User: An arginine, next in sequence to a tyrosine, stands out on the helical site of this target, a tetratricopeptide repeat protein from Cupriavidus. I have its sequence, possibly a single domain, and that of a 72-residue minibinder.

Target: MVLALAYGGAAAQNVNESAGSIFTAANTAVKQGDYNTAYRQYLRLAINGHPEAQFNLALMYQRGVGVNLDPAEAGYWYEKAAAKGIVDAMLNFGTLYDVGGGLGPNLDTAAQWYTKAANAGSAQAMCNLGLLYTRNNNLQQAKYWYDQAAQAGYAPPASFLQALQQLQNQSPSN

Starting binder: DLEDLKEAVDNFDVDDEDSIEELDEILEKLFKLLDENPDDNDDPKAKTIRKLLKKAAKLKEKKKKKKEKKKK

Folding the sequences together gives this model.
């Protein structure tokens, strides 16, 4: 273990922090509940193109943590992070267009972003597609996406299984 | 100084001589102003600072792309 001690006097010059150091400070601030500090540090990194900071900043706006809830601002930052391959940003951007997400509902847009996330390996996006299609009475598409989620180890929700069972309980003579 | 920074961002010419350092200086000043104000998402001054930060970053990215094209 190496102890890194600061110099005994105050540094007269500001030392520019690296992106990694700023990101670590923001994560530490989140753990400490200092969401104002976390917000400012993620914003600095996000403005400079840091994709994980863009994602975390978007999440803060989506949840109203450290800032007032603002789905439009969350969407702006999720889109930036998603363009850089952050799969959870694709997923969460889709949730903003889903029911209750604050930019929608626009279920076509939600499904498009969920599909991008699912194709990138997000089992949660597969589940969200299953739910979306269940709510829209497209049980064929819902089954497809829940089957994909099941291959990733996620069981379909009881509400979908009940819907399938009700269809199976309908006889051809009914 | 917010008004001066707003004018600098609004009048910035990406076609002028390469001056990424100028945009970095504007960004740093805007971050200092944000740090000096309460973190209140609804504060009009804070909203203005965040808007200018995004615009300046967009200008920096645009200027970087033009510089890369000139190298080709």
């Amino acid at each position: 273990m190496v102890l890194a001690l600061a110099y005994g006097g105050a540094a007269a010059q500001n030392v520019n922090e690296s992106a990694g150091s700023i990101f670590t400070a923001a994560n530490t601030a989140v753990k400490q509940g200092d969401y104002n500090t976390a917000y400012r540090q993620y914003l600095r990194l996000a403005i400079n193109g840091h994709p994980e900071a863009q994602f975390n900043l978007a999440l803060m706006y989506q949840r109203g943590v450290g800032v007032n809830l603002d789905p439009a601002e969350a969407g702006y930052w999720y889109e930036k992070a998603a363009a850089k391959g952050i799969v959870d940003a694709m997923l969460n951007f889709g949730t903003l267009y889903d029911v209750g997400g604050g930019l929608g509902p626009n279920l076509d847009t939600a499904a498009q972003w969920y599909t991008k996330a699912a194709n990138a390996g997000s089992a949660q996006a597969m589940c969200n597609l299953g739910l979306l299609y269940t709510r829209n009475n497209n049980l064929q598409q819902a089954k497809y996406w829940y089957d994909q989620a099941a291959q990733a180890g996620y069981a379909p929700p009881a509400s979908f299984l009940q819907a399938l069972q009700q269809l199976q309980n309908q006889s051809p003579s009914n | 100084d917010l008004e001066d920074l707003k004018e600098a961002v609004d009048n910035f010419d990406v076609d002028d001589e390469d001056s990424i350092e100028e945009l970095d200086e504007i960004l740093e000043k805007l971050f200092k102003l944000l740090d000096e104000n309460p973190d209140d998402n609804d504060d009009p001054k804070a909203k203005t600072i965040r808007k200018l930060l995004k615009k300046a970053a967009k200008l920096k990215e645009k200027k970087k792309k033009k510089k890369e094209k000139k190298k080709k």

What can we know about their fit?

Advisor: Every structure and outcome here comes from computation, with nothing measured. The starting binder has no reliable placement on the target. Each variant makes its swaps in the best design so far and is compared with it.

User: What does K54->Y do in the binder's third helix, where the lysine has no established partner?

Advisor: Predicted affinity falls. The binder still lacks a trustworthy pose, so contacts cannot explain why.

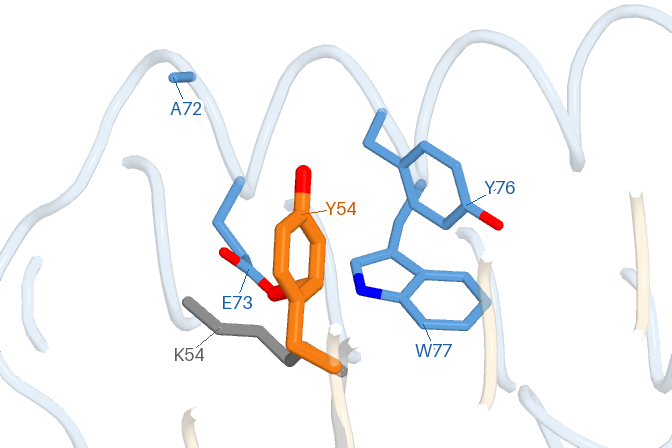
K54->Y near target E73, Y76 and W77, with the old binder overlaid on the new pose; close-ups show old side chains gray, new ones orange and target residues blue. Throughout, dashed lines are the polar contacts of just the one model drawn; the text follows the consensus of the predictions, so the two can differ.

User: And L27->F in the second helix, also without known contacts?

Advisor: Predicted affinity stays about level. The larger hydrophobic side chain leaves the placement uncertain, and the leucine remains.

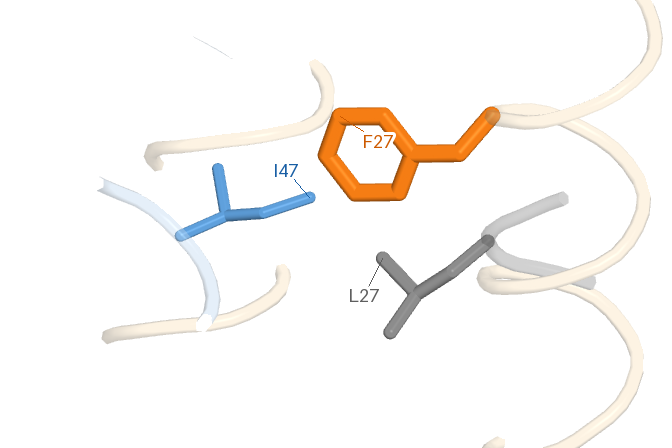
L27->F beside target I47.

User: What about L53->A, trimming a third-helix leucine with no defined partner?

Advisor: That lowers predicted affinity. Losing hydrophobic surface might matter, but there is no dependable pose to confirm it.

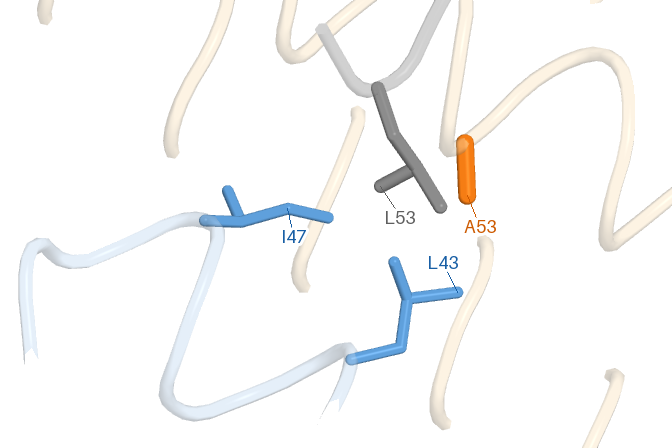
L53->A near target L43 and I47.

User: Take D39->A + A57->G, in the loop after the second helix and in the third helix. Neither has an established contact.

Advisor: Predicted affinity rises, and both swaps carry forward. A pose now emerges: binder A39 has no consistent partner, and G57 just grazes target I47. Shedding a charge or making room could help, but the two effects cannot be separated.

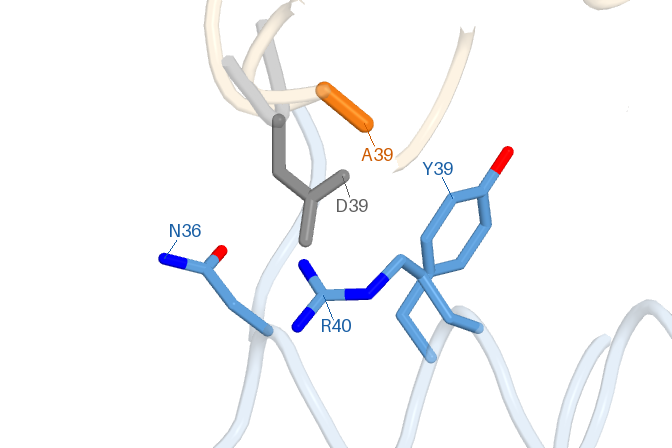
D39->A near target N36, Y39 and R40.

User: Binder F31, in the second helix, lies against target L43, R44 and I47, while third-helix K60 hydrogen-bonds to target N48. How does F31->Q + K60->R fare?

Advisor: Predicted affinity falls sharply, and the pose becomes unreliable. Polar glutamine probably covers that largely hydrophobic patch poorly, though both swaps could contribute.

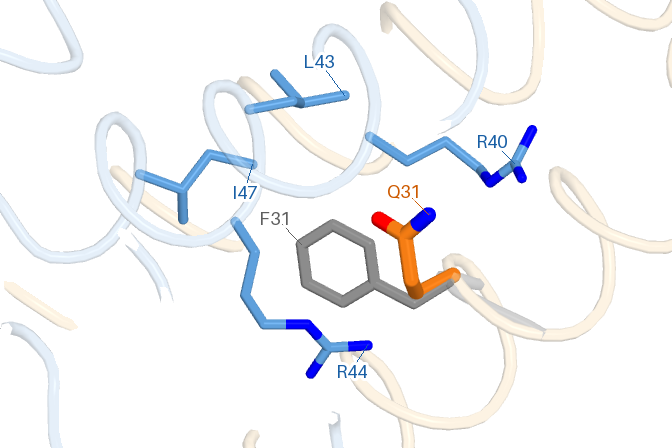
F31->Q near target L43, R44 and I47, overlaid on the earlier pose.

User: What of F31->R + L34->F? Besides F31's patch, this involves a second-helix leucine resting on target R40.

Advisor: There is a steep fall in predicted affinity, with no credible pose. The new arginine may repel target R44, or the phenylalanine may crowd target R40.

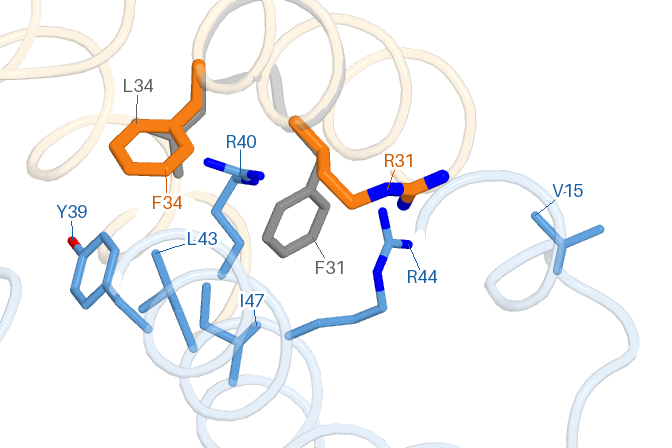
F31->R + L34->F near target R40, L43, R44 and I47, overlaid on the earlier pose.

User: Second-helix E28 forms a salt bridge with target R44, and third-helix R50 leans on target Y39. What happens with E28->G + R50->K?

Advisor: Predicted affinity falls, and the placement is uncertain. Glycine cannot make the salt bridge and tends to loosen helices, while lysine lacks arginine's flat stacking group. Either could be responsible.

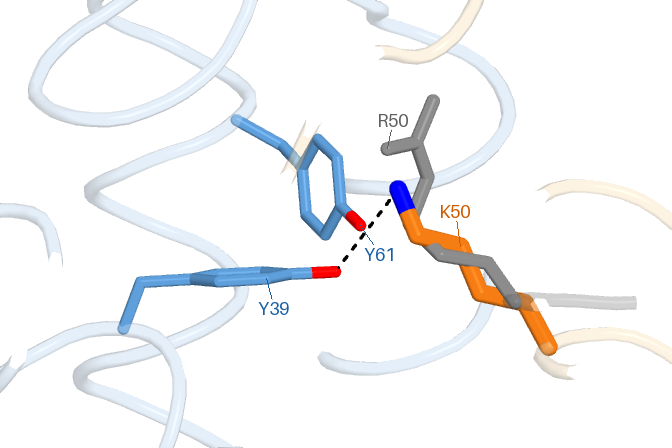
R50->K near target Y39 and Y61.

User: How about F31->E + A39->D, changing the ring on that patch and the loop alanine with no regular partner?

Advisor: Predicted affinity falls a long way, and no convincing pose remains. A charge beside target L43 and I47 is plausibly costly, even with R44 nearby, but the restored aspartate may share the blame.

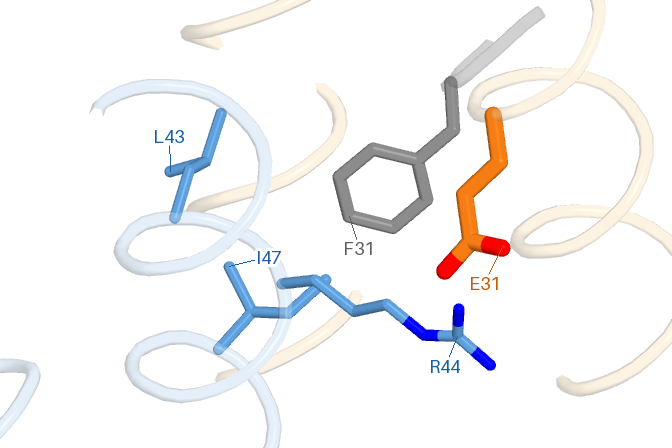
F31->E near target L43, R44 and I47.

User: And F31->L + K60->R, again replacing the ring and the lysine bonded to target N48?

Advisor: Predicted affinity falls, and the pose is doubtful. The loss is milder than with F31->Q + K60->R, suggesting that a hydrophobic side chain suits binder position 31 better than glutamine.

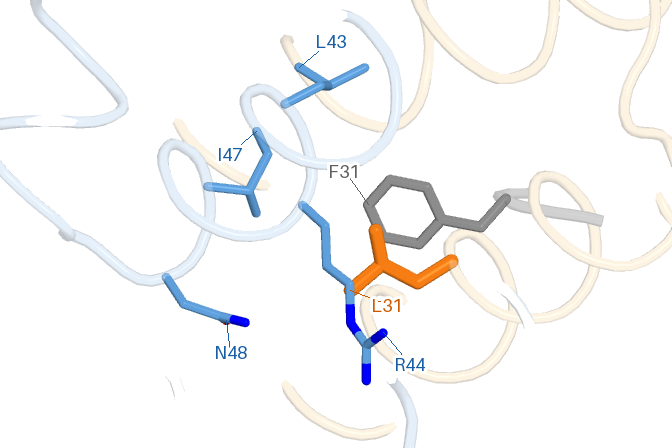
F31->L near target L43, R44, I47 and N48.

User: Binder E61, in the third helix, only brushes target K80. What does E61->N do?

Advisor: It lowers predicted affinity and leaves no secure placement. So light a contact explains little, though losing the attraction between opposite charges could matter.

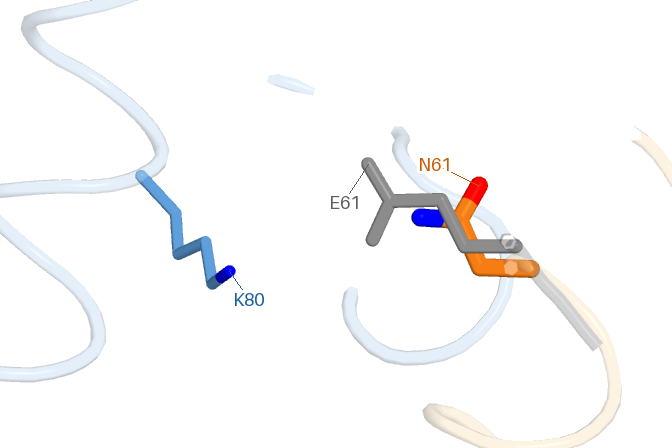
E61->N beside target K80.

User: What about E28->Q + F31->L, at the salt bridge to target R44 and the neighbouring ring?

Advisor: Down goes predicted affinity, with the pose unresolved. Glutamine removes the charge and leucine the aromatic face, so either swap may weaken the hold around target R44.

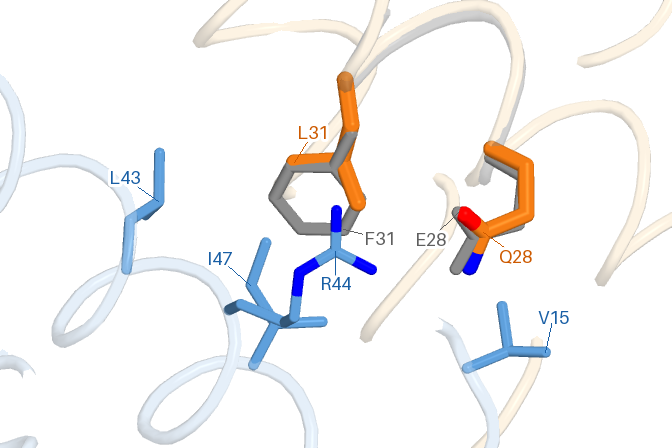
E28->Q + F31->L near target L43, R44 and I47, overlaid on the earlier pose.

User: In the loop, binder D40 skims target N36. How does D40->E compare?

Advisor: Predicted affinity is essentially unchanged, so the swap is set aside. The longer glutamate rests against target N36, apparently adding little.

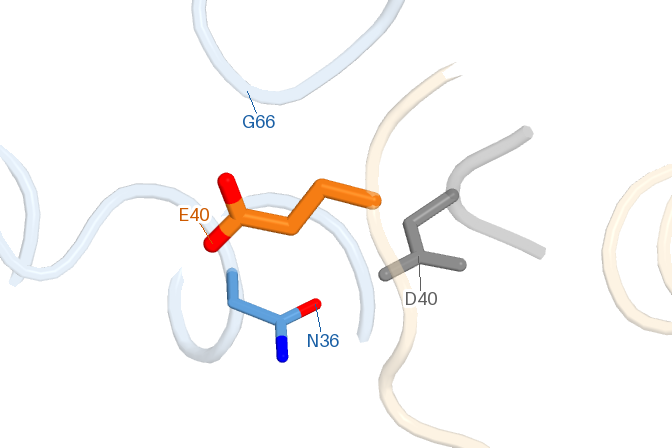
D40->E near target N36 and G66.

User: What does F31->Y do to the ring lying on target L43, R44 and I47?

Advisor: Predicted affinity rises, making this the best design so far. The pose shifts, and binder Y31 now rests on target R44 alone. Tyrosine keeps the aromatic face that every earlier swap here removed, and its polar tip may suit the arginine's surroundings.

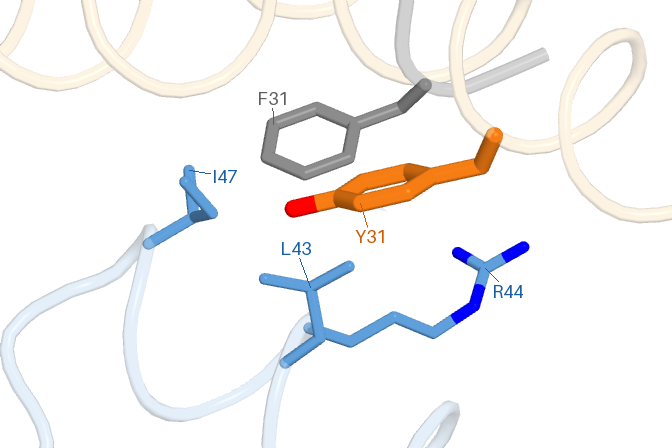
F31->Y near target L43, R44 and I47.

User: Binder D40 now hydrogen-bonds to target N68, and R50 lightly touches target Y39, Y61 and E73. What follows from D40->E + R50->I?

Advisor: A rise in predicted affinity, and both swaps stay. In a shifted pose, binder E40 hydrogen-bonds to and rests on target N36, while I50 sits against target Y39. Binder L34 gains packing on target R40, and the backbones of binder A39 and N41 bond to target R40 and N36, respectively. Binder D35 loses its salt bridge to target R40, and L53 and K54 leave target I47 and Y76.

Isoleucine plausibly suits the tyrosine's ring. D40->E alone made no difference earlier, but in another pose, so credit remains uncertain.

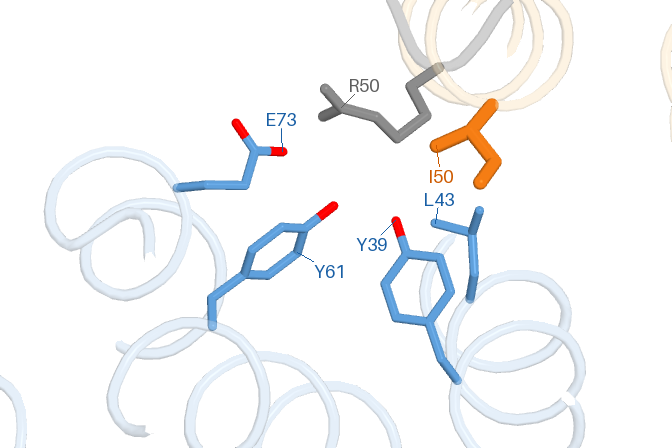
R50->I near target Y39, L43, Y61 and E73.

User: Binder D42, in the loop, has no lasting contact. What about D42->N?

Advisor: Predicted affinity rises, and this becomes the best design so far. Binder N42 nestles against target V67 and hydrogen-bonds to target N68, including its backbone, although binder E40 loses its bond to target N36. The likely advantage is that a neutral amide can both donate and accept hydrogen bonds, whereas aspartate only accepts.

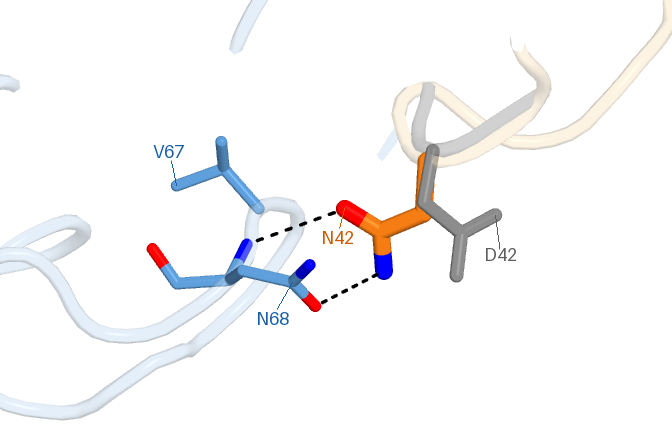
D42->N beside target V67 and N68.

User: Third-helix K58 lies along target Y76. How does K58->R fare?

Advisor: Predicted affinity falls. Binder R58 hydrogen-bonds to target Y76 and the pose moves. Binder D35 regains its salt bridge to target R40, and A39 and K54 settle on target Y39 and Y76. However, target R40 loses packing from binder L34 and backbone bonds from L34 and N37, which may outweigh the gains.

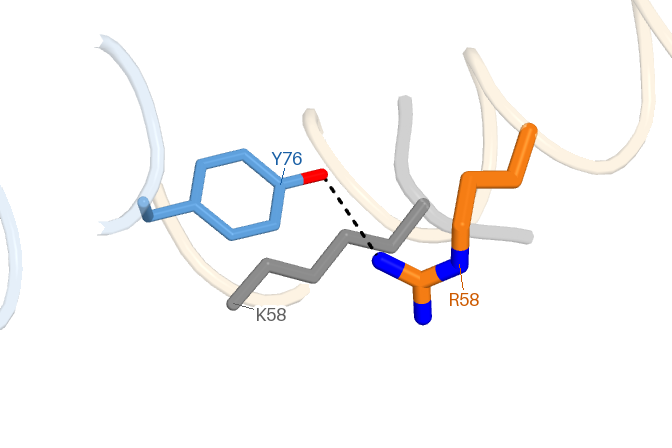
K58->R beside target Y76.

User: Consider D35->M + N41->V. Second-helix D35 grazes target R40. Loop residue N41 hydrogen-bonds to target N36, R40 and the G66 backbone, and rests on target N36 and Y39.

Advisor: Predicted affinity falls heavily. The pose shifts, with binder M35 against target R40 and V41 against target Y39 and V67. Binder L53 and K54 gain packing on target I47 and W77, but E40 leaves target N36 and K54 loses its bond to target Y61. Valine's inability to reproduce the asparagine's hydrogen bonds is the likeliest cause, though methionine's role is not isolated.

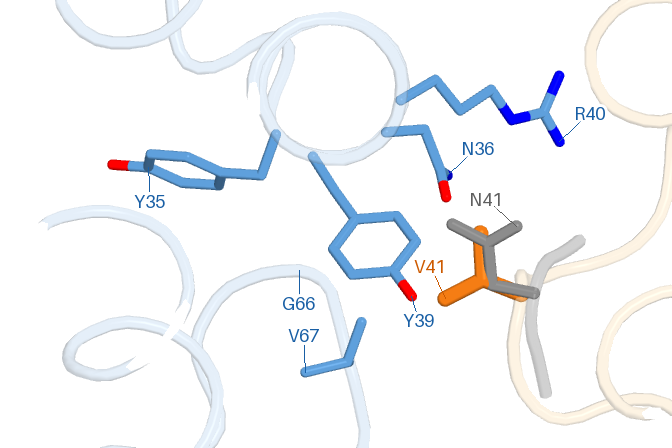
N41->V near target N36, Y39, R40, G66 and V67.

User: Binder K60 now only just reaches target N48. What does K60->R do alone?

Advisor: Predicted affinity holds roughly steady, so lysine stays. Binder R60 brushes target I47 and N48, and binder E40 slips off target N36. The position seems peripheral, hinting that the earlier losses involving K60->R came mainly from position 31, although the pose has since changed.

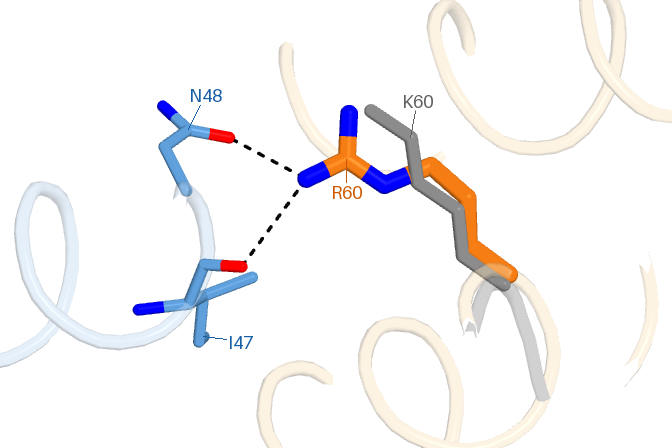
K60->R near target I47 and N48.

User: Which design comes out best overall?

Advisor: The one carrying F31->Y + D39->A + D40->E + D42->N + R50->I + A57->G. Its predicted affinity is far above the start's, and its interface is modelled with confidence.

Final binder: DLEDLKEAVDNFDVDDEDSIEELDEILEKLYKLLDENPAENNDPKAKTIIKLLKKAGKLKEKKKKKKEKKKK

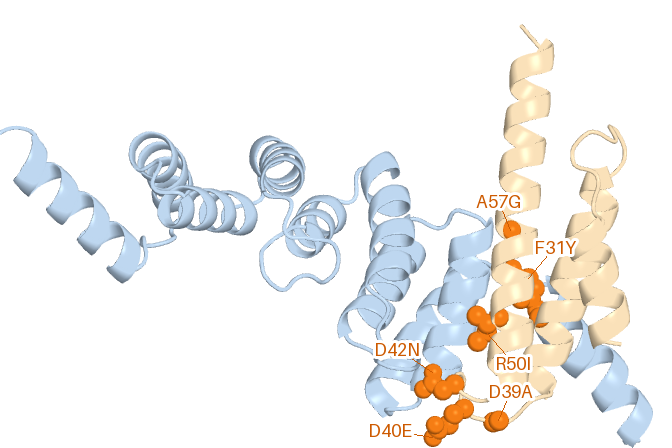
The final complex, with the target pale blue, the binder pale orange and side chains that differ from the start as orange spheres.

User: So what does this target want from a binder?

Advisor: The predictions favor an aromatic residue at binder position 31, preferably tyrosine, against target R44, with E28 supplying a salt bridge. Hydrophobic binder side chains cover the nearby surface: L27 on target I47, L53 on target L43, and I50 on target Y39 and L43.

Target R40 is held by packing from binder L34 and backbone bonds from L34, N37 and A39. In the loop, the models favor asparagines: binder N41 for target N36, R40 and G66, and binder N42 for target V67 and N68.

Along the third helix, binder K54 pairs with target E73 and bonds to target Y61, K58 lies on target Y76, and E61 pairs with target K80.

The predictions discourage arginine at binder position 58, asparagine at 61 and, on weaker evidence from uncertain poses, tyrosine at 54 or alanine at 53. Judging from combined swaps, they also favor keeping the ring at 31, the acid at 28 and the amide at 41.